User: How does a binder grip a mostly helical surface where acidic side chains lie among aromatic ones? The target is the YozE SAM-like domain-containing protein from Aerococcus, possibly just one domain of it, and the binder is a nanobody.

Target: MSLSFYRYVERFRGRGSLESDQKEAFADLVYRDLDFPRDSKEFDEISRYIEGHSDYADYISCFDDLWQAYDYEQG

Starting nanobody: QVQLVETGGGLVQAGGSLRLSCVASGGTDLIKITGWFRQAPGKERDFVAGIIIKNGHTYYQDSVKGRFTISRDNAKNTVYLQMNSLKPEDTAVYYCKALVPLSYYSSSFYSVWGRGTLVTVSS

The predicted pose of the binder on its target:
Amino acid sequence: MSLSFYRYVERFRGRGSLESDQKEAFADLVYRDLDFPRDSKEFDEISRYIEGHSDYADYISCFDDLWQAYDYEQG
Amino acid sequence: QVQLVETGGGLVQAGGSLRLSCVASGGTDLIKITGWFRQAPGKERDFVAGIIIKNGHTYYQDSVKGRFTISRDNAKNTVYLQMNSLKPEDTAVYYCKALVPLSYYSSSFYSVWGRGTLVTVSS
């Protein structure tokens, strides 16, 4: 069962959660970002993308947590 | 290094409850996530639930949301899975799994697995 990171994050998209839920906000940003590497399963590719795009600056800690959860779930 | 031991499995009727425990020993300060997978006969291991140790954030497979609750007791190095409203399809061997970095600052991780505890839910 191997999902791309994009597909994993999709599960956290806006479902009426409070704004303080950074997972939901990050997932909604990723969904709207048409340039996001949607097929990628590679940390280095996604990490470089996120570090290179200022829209994600407030979500670095959230990304790290979600990547760890994604890696945990896949393995 | 890190070792995990599961307890709490058994036979229970549908609609019943069980609480699984996963006790970690060894280099437990490094564990990033602890959680549960399950494997029914003839199937792959499937994710059930996980908890990020440092901040307590929880993650659940959709099929168990609202029925299962994962929690931690850091003083006892223990993670619990409270399973309520059990169904026959929850029958599986439940494995505790920990995600551990290769070193303190490493971005590479390895998995530690327990040996599993059997949960059987009869109709």

Reply: Aromatic rings generally want nonpolar cover, while carboxylates want water or polar partners. The starting nanobody surrounds the target's Tyr72 with CDR1, CDR3 and framework residues, and its CDR2 meets the target's Asp65. All structures here are predicted, and the binding verdicts are computed from them rather than measured. Numbering is sequential along each chain, with no antibody scheme. Each round changes the nanobody and is compared with the reference, the best design so far.

User: Does Ile33Val/Thr34Met weaken binding?

Reply: No, it is predicted to strengthen it, and this variant becomes the reference. In CDR1, the smaller Val33 keeps isoleucine's contact with the target's Gln68 and Tyr72 but gives up Ala69. Binder position 34 only grazes Tyr72 either way. The contacts don't explain the gain, and neither replacement can be credited alone.

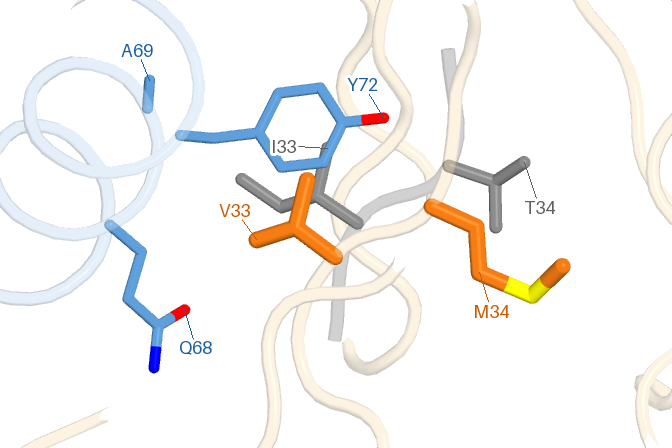
Ile33Val/Thr34Met beside the target's Gln68, Ala69 and Tyr72, with old side chains gray, new ones orange and target residues blue. Throughout, dashed lines are the polar contacts of just the one model drawn; a bond that most other predictions lack is treated as absent in the text.

User: Is Tyr59Met/Phe109Tyr favourable or unfavourable?

Reply: Unfavourable, as modelled. Tyr59 in CDR2 rests against the target's Phe12 and Ala69, whereas methionine keeps only Ala69. In CDR3, position 109 stays peripheral, brushing the target's Gln68 and Asp71, and now Trp67. Losing the contact between aromatic rings is a plausible cause, though the pair isn't separated.

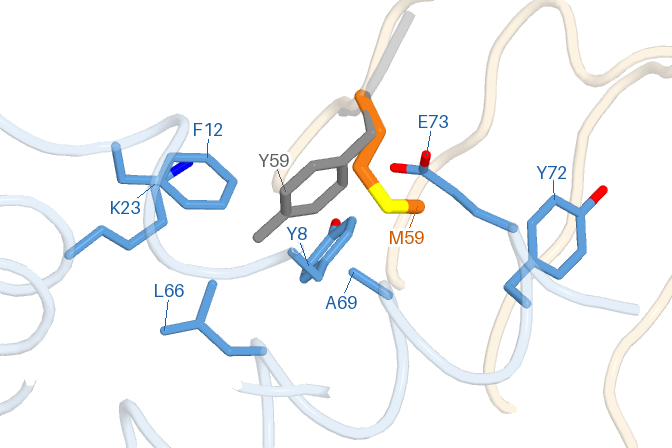
Tyr59Met with target residues including Phe12, Lys23, Leu66 and Ala69.

User: Is Gly35Tyr/Ile52Tyr/Ser107Met/Phe109Lys a gain or a loss?

Reply: Seemingly a large loss, with no reliable complex predicted. In the reference, the binder's Gly35 makes a backbone hydrogen bond to the target's Tyr72, Ile52 lies against the target's Asp65, Ser107 meets its Phe43, and Phe109 is marginal. The added rings may crowd the interface, but no single replacement can be blamed.

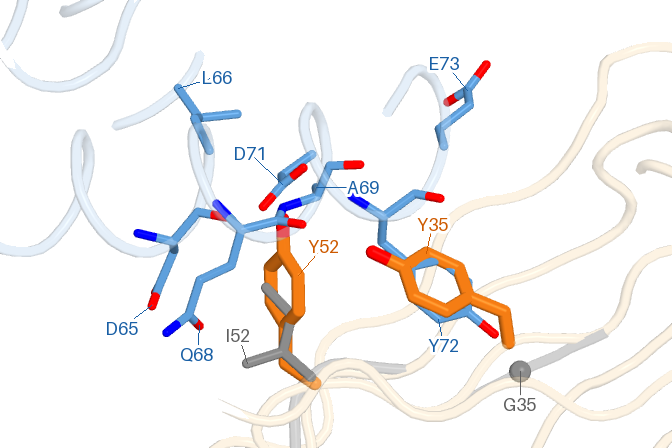
Gly35Tyr and Ile52Tyr laid onto the reference pose, near the target's Asp65, Ala69 and Tyr72.

User: Is Lys97Asn worse at binding than the reference?

Reply: Yes, far worse in the prediction, which finds no dependable binding mode. Lys97 in CDR3 lies along the target's Tyr72 and hydrogen bonds with it, through both its own backbone and the tyrosine's. Asparagine is shorter and uncharged, so it probably cannot supply the same nonpolar stem and distant donor group.

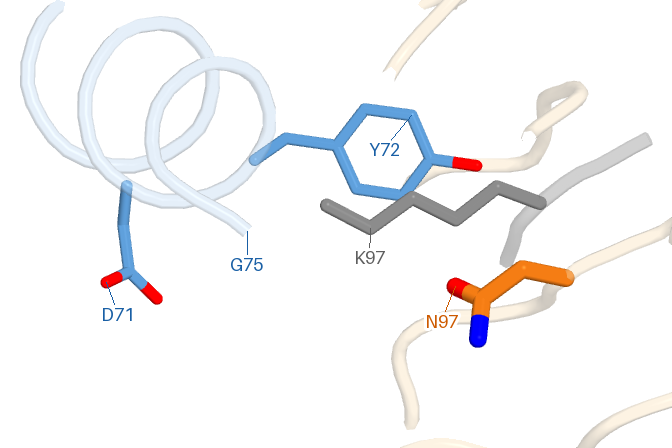
Lys97Asn beside the target's Asp71, Tyr72 and Gly75.

User: Good or bad for binding: Asn55Glu/Ala98Ile?

Reply: Bad, by the prediction. Asn55 in CDR2 hydrogen bonds to the target's Asp65, while glutamate hardly reaches it and brings a like charge, which probably hurts. Binder position 98 only skims the target's Tyr72 either way. The binder's Ile52 shifts from Asp65 to the target's Gln68, His57 settles against Asp65, and Tyr59 bonds to the target's Lys23, without making up the loss.

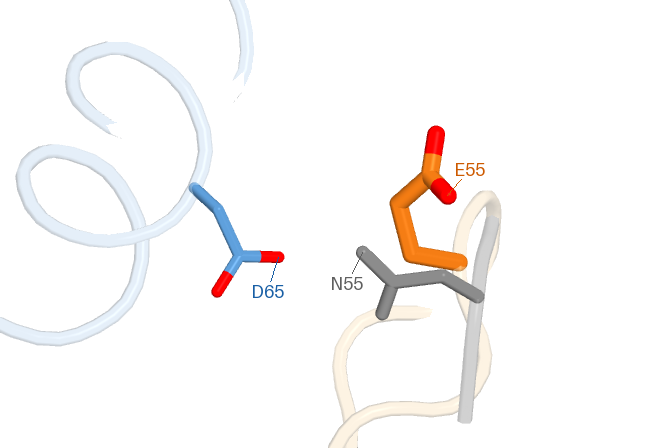
Asn55Glu beside the target's Asp65.

User: Is Lys32Arg/His57Asn/Tyr104Leu/Ser108Arg a good idea or a bad one?

Reply: A good idea: predicted affinity rises, and this is the new reference. In CDR2, His57 only brushes the target's Asp65, but Asn57 hydrogen bonds to it, an amide being a natural donor for a carboxylate. Binder position 32 still grazes the target's Gln68, and 104 and 108 make no consistent contact. The new bond is the visible candidate, though it isn't isolated.

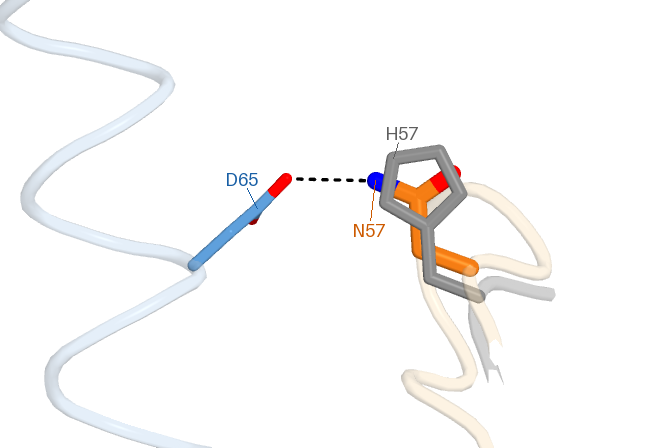
His57Asn beside the target's Asp65.

User: Does Val33Tyr weaken binding?

Reply: Yes, it is expected to weaken it greatly, and no credible complex emerges. The binder's Val33 nestles against the target's Gln68 and Tyr72. Since isoleucine also fits there, the space seems to accept a branched aliphatic group but not a long aromatic one.

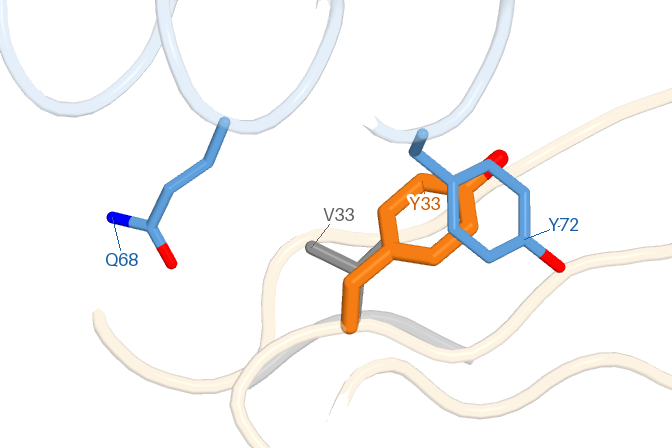
Val33Tyr laid onto the reference pose, beside the target's Gln68 and Tyr72.

User: Is Arg32Gln/Ile52Arg/Asn57His/Lys97Val favourable or unfavourable?

Reply: Strongly unfavourable in the model, which cannot place the nanobody with confidence. The binder's Arg32 and Ile52 touch only lightly in the reference, but Asn57 bonds to the target's Asp65 and Lys97 holds its Tyr72. Losing the lysine might suffice, given Lys97Asn, although the other replacements may contribute.

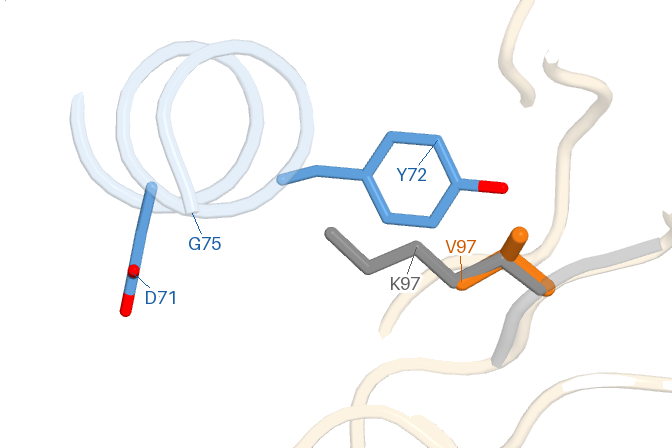
Lys97Val laid onto the reference pose, near the target's Asp71, Tyr72 and Gly75.

User: Would you call Gly35Leu a gain or a loss?

Reply: A large predicted loss. The backbone hydrogen bond from the binder's Gly35 to the target's Tyr72 disappears, and the nanobody docks differently, with Leu35 against the target's Ile60. Having no side chain probably lets glycine admit the tyrosine close to the backbone, where leucine would obstruct it.

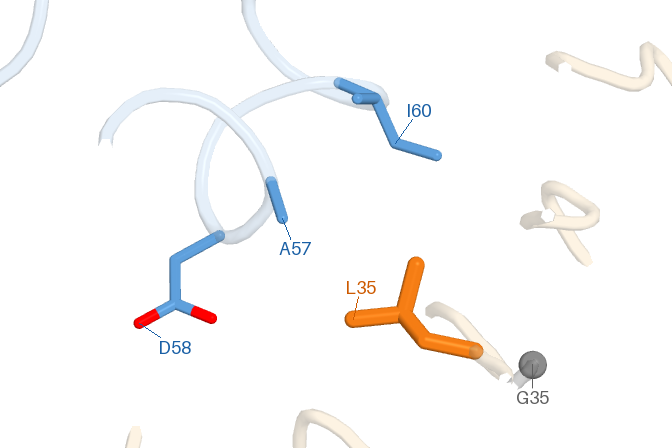
Gly35Leu with the old binder laid onto the new pose, near the target's Ala57, Asp58 and Ile60.

User: Does Ser107Trp bind worse than the reference?

Reply: No, it is predicted to bind better, and it takes over as the reference. Ser107 in CDR3 touches only the target's Phe43, while tryptophan spreads across Phe43, Asp64, Trp67 and Gln68. Its broad ring presumably covers aromatic surface that serine leaves open. The binder's Arg32 also gains a hydrogen bond and close contact with the target's Gln68, and Phe109 settles on its Asp71.

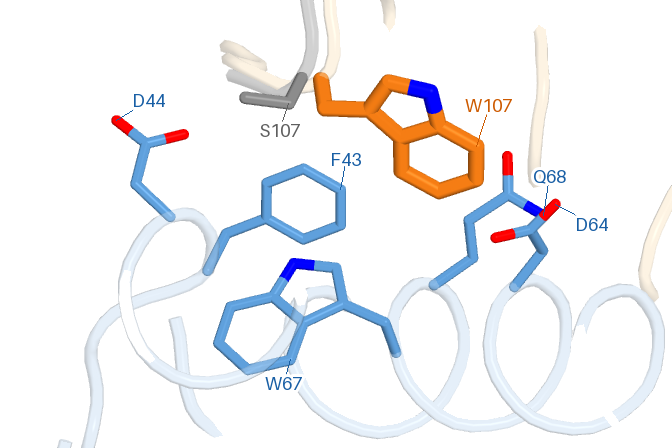
Ser107Trp among the target's Phe43, Asp44, Asp64, Trp67 and Gln68.

User: Good or bad: Tyr59His/Leu99Ile?

Reply: Very bad for predicted binding. The binder's Tyr59 now spans the target's Phe12, Lys23, Leu66 and Ala69, and histidine retains only Ala69. In CDR3, Leu99 covers the target's Asp71 and Tyr72, but isoleucine holds just Tyr72. The binder's Trp107 also loses the target's Trp67. New contacts from the binder's Phe37 and Ile52, to the target's Glu73 and Asp65 respectively, apparently cannot offset the reduced coverage.

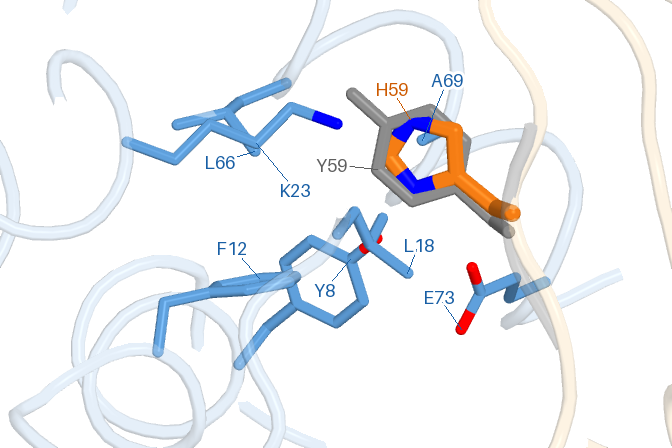
Tyr59His with target residues including Phe12, Lys23, Leu66 and Ala69.

User: And Ile52Leu, a good idea or a bad one?

Reply: Neither, really. Computed binding holds steady, and the reference keeps isoleucine. The binder's Ile52 skims the target's Asp65, Gln68 and Ala69, while leucine sits more firmly on Asp65. The isomers share size and nonpolar character, which may be what matters here.

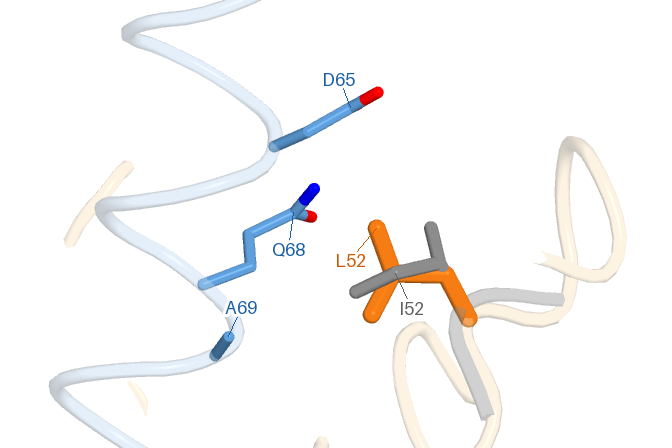
Ile52Leu beside the target's Asp65, Gln68 and Ala69.

User: Does Asn55Pro/Tyr59Ile/Leu99Met/Trp107Asp weaken binding?

Reply: Yes, severely by the prediction, and the docking becomes uncertain. In the reference, these binder residues hold the target's Asp65, the Phe12 patch, Tyr72 and the Phe43 patch, respectively. Proline cannot donate a hydrogen bond, two aromatic rings vanish, and aspartate would face the target's acidic Asp64. Any of these could contribute.

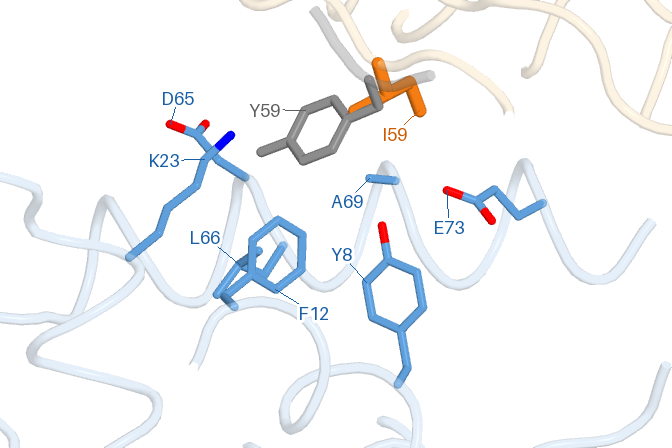
Tyr59Ile with target residues including Phe12, Lys23, Leu66 and Ala69.

User: Is Arg32Pro/Met34Gly/Gly35Tyr/Gly50Ile favourable or unfavourable?

Reply: Highly unfavourable as computed, with no trustworthy arrangement. Proline removes the side chain that bonds the binder's Arg32 to the target's Gln68. The binder's Met34 and Gly50 lie at the edge of the target's Tyr72, and Gly35 bonds to it. Filling both glycine positions probably shuts that ring out, though the individual effects are unknown.

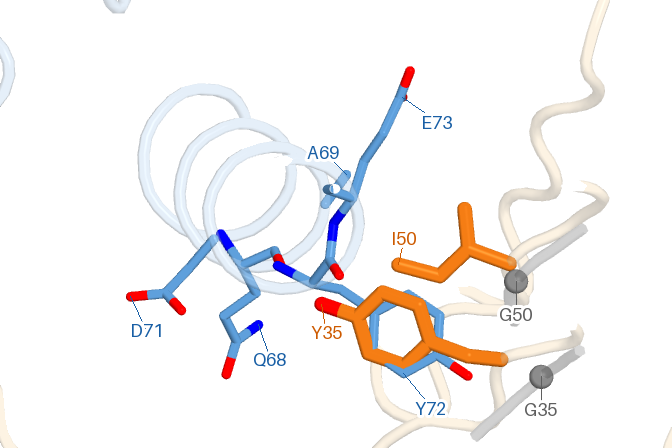
Gly35Tyr and Gly50Ile laid onto the reference pose, near the target's Ala69, Tyr72 and Glu73.

User: Is Asn55Trp/Leu99Phe a gain or a loss?

Reply: Seemingly a heavy loss, and the prediction settles on no convincing complex. The binder gives up the amide of Asn55, which bonds to the target's Asp65, and the fit of Leu99 against the target's Asp71 and Tyr72. Either new ring could be too bulky.

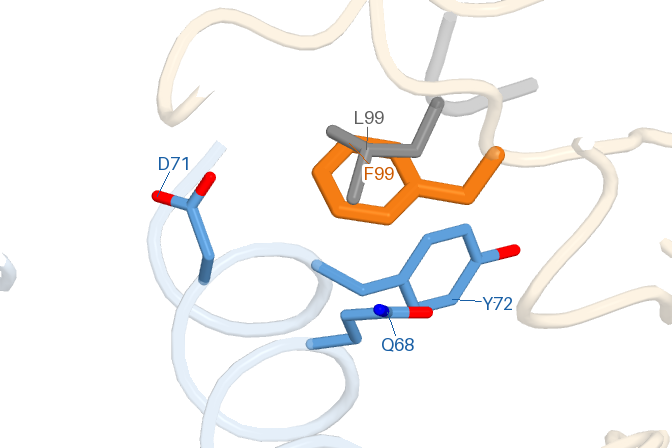
Leu99Phe beside the target's Gln68, Asp71 and Tyr72.

User: Is Ile52Asp worse than the reference?

Reply: Yes, predicted to be far worse, with no well-defined docking. The binder's Ile52 only lightly touches the target's Asp65, Gln68 and Ala69, and leucine serves about equally. Aspartate would put a negative charge in that nonpolar spot beside Asp65, so repulsion and the cost of shedding water are likely reasons.

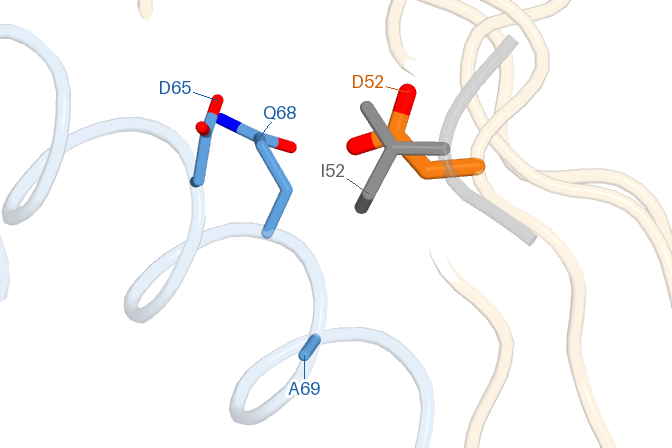
Ile52Asp beside the target's Asp65, Gln68 and Ala69.

User: Good or bad for binding: Leu99Ser?

Reply: Bad, as modelled. The binder's Leu99 covers the target's Asp71 and Tyr72, whereas serine scarcely reaches Tyr72, probably leaving the ring less shielded. The binder's Arg32 also lets go of the target's Gln68. Trp107 gains a backbone hydrogen bond to the target's Trp67, and the binder's Ile52 and Phe109 draw closer to the target's Asp65 and Gln68, but these don't compensate.

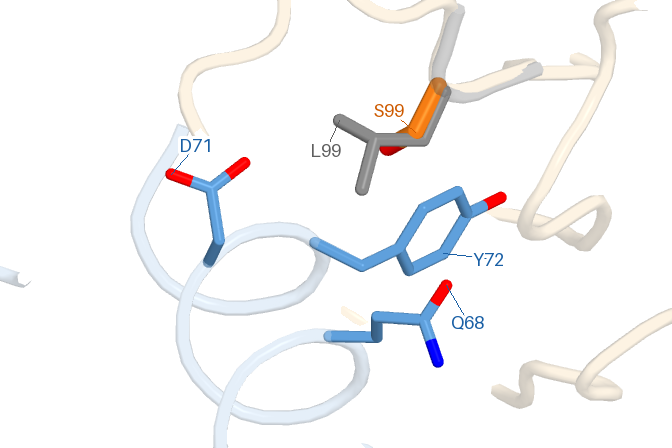
Leu99Ser beside the target's Gln68, Asp71 and Tyr72.

User: Is Tyr59Asn a good idea or a bad one?

Reply: A bad idea: predicted binding drops sharply. The binder's Tyr59 bridges the target's Phe12, Lys23, Leu66 and Ala69, while asparagine merely brushes the target's Tyr8, Phe12 and Glu73. This isolated replacement suggests that the patch needs a large ring, consistent with the variants carrying methionine, histidine or isoleucine here.

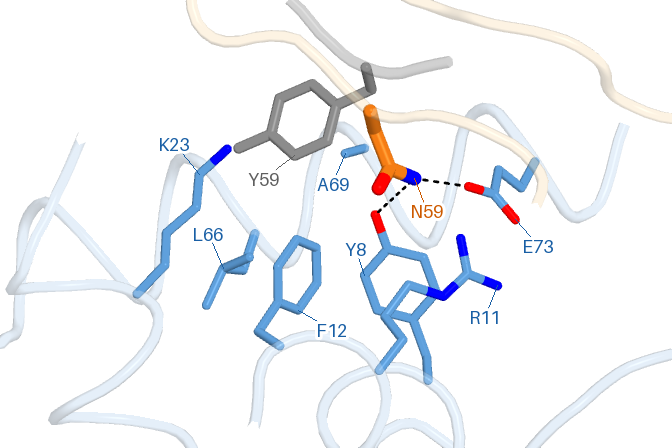
Tyr59Asn with target residues including Tyr8, Phe12, Lys23, Leu66, Ala69 and Glu73.

User: Which design comes out best overall?

Reply: The one carrying Lys32Arg/Ile33Val/Thr34Met/His57Asn/Tyr104Leu/Ser107Trp/Ser108Arg. It is predicted to bind far better than the start, with a confidently modelled interface in which the binder's Arg108 also forms a salt bridge with the target's Asp44.

Final nanobody: QVQLVETGGGLVQAGGSLRLSCVASGGTDLIRVMGWFRQAPGKERDFVAGIIIKNGNTYYQDSVKGRFTISRDNAKNTVYLQMNSLKPEDTAVYYCKALVPLSLYSWRFYSVWGRGTLVTVSS

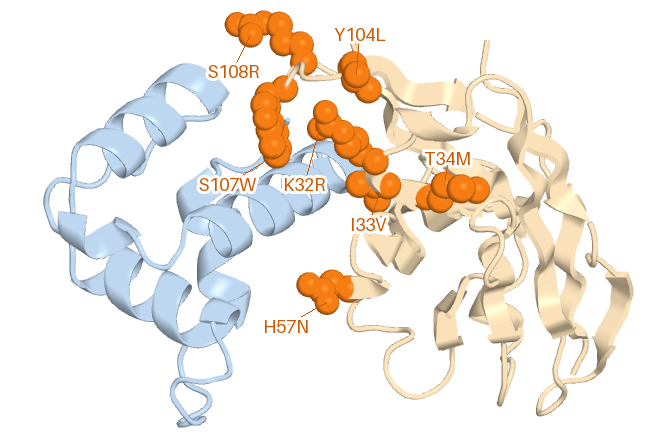
The whole final complex, with the target pale blue, the binder pale orange and side chains that differ from the start as orange spheres.

User: So what does this target want from a binder?

Reply: The predictions favour a close enclosure for the target's Tyr72. On the binder, that means glycine at 35, backbone hydrogen bonds from Gly35 and Trp36, a long lysine at 97, aliphatic Val33 and Leu99, and the framework rings of Phe37 and Phe47. They also favour large aromatics on the flanking patches, with Tyr59 at the target's Phe12 and Leu66, and Trp107 at its Phe43 and Trp67.

The preferred designs meet polar groups with donors: the binder's Asn55 and Asn57 at the target's Asp65, Arg32 at its Gln68, and Arg108 at its Asp44, though these are never tested singly. Binder position 52 accepts isoleucine or leucine.

The predictions argue against bulk at binder positions 33 and 35, shorter side chains at 59, 97 and 99, and negative charge facing the target's Asp65.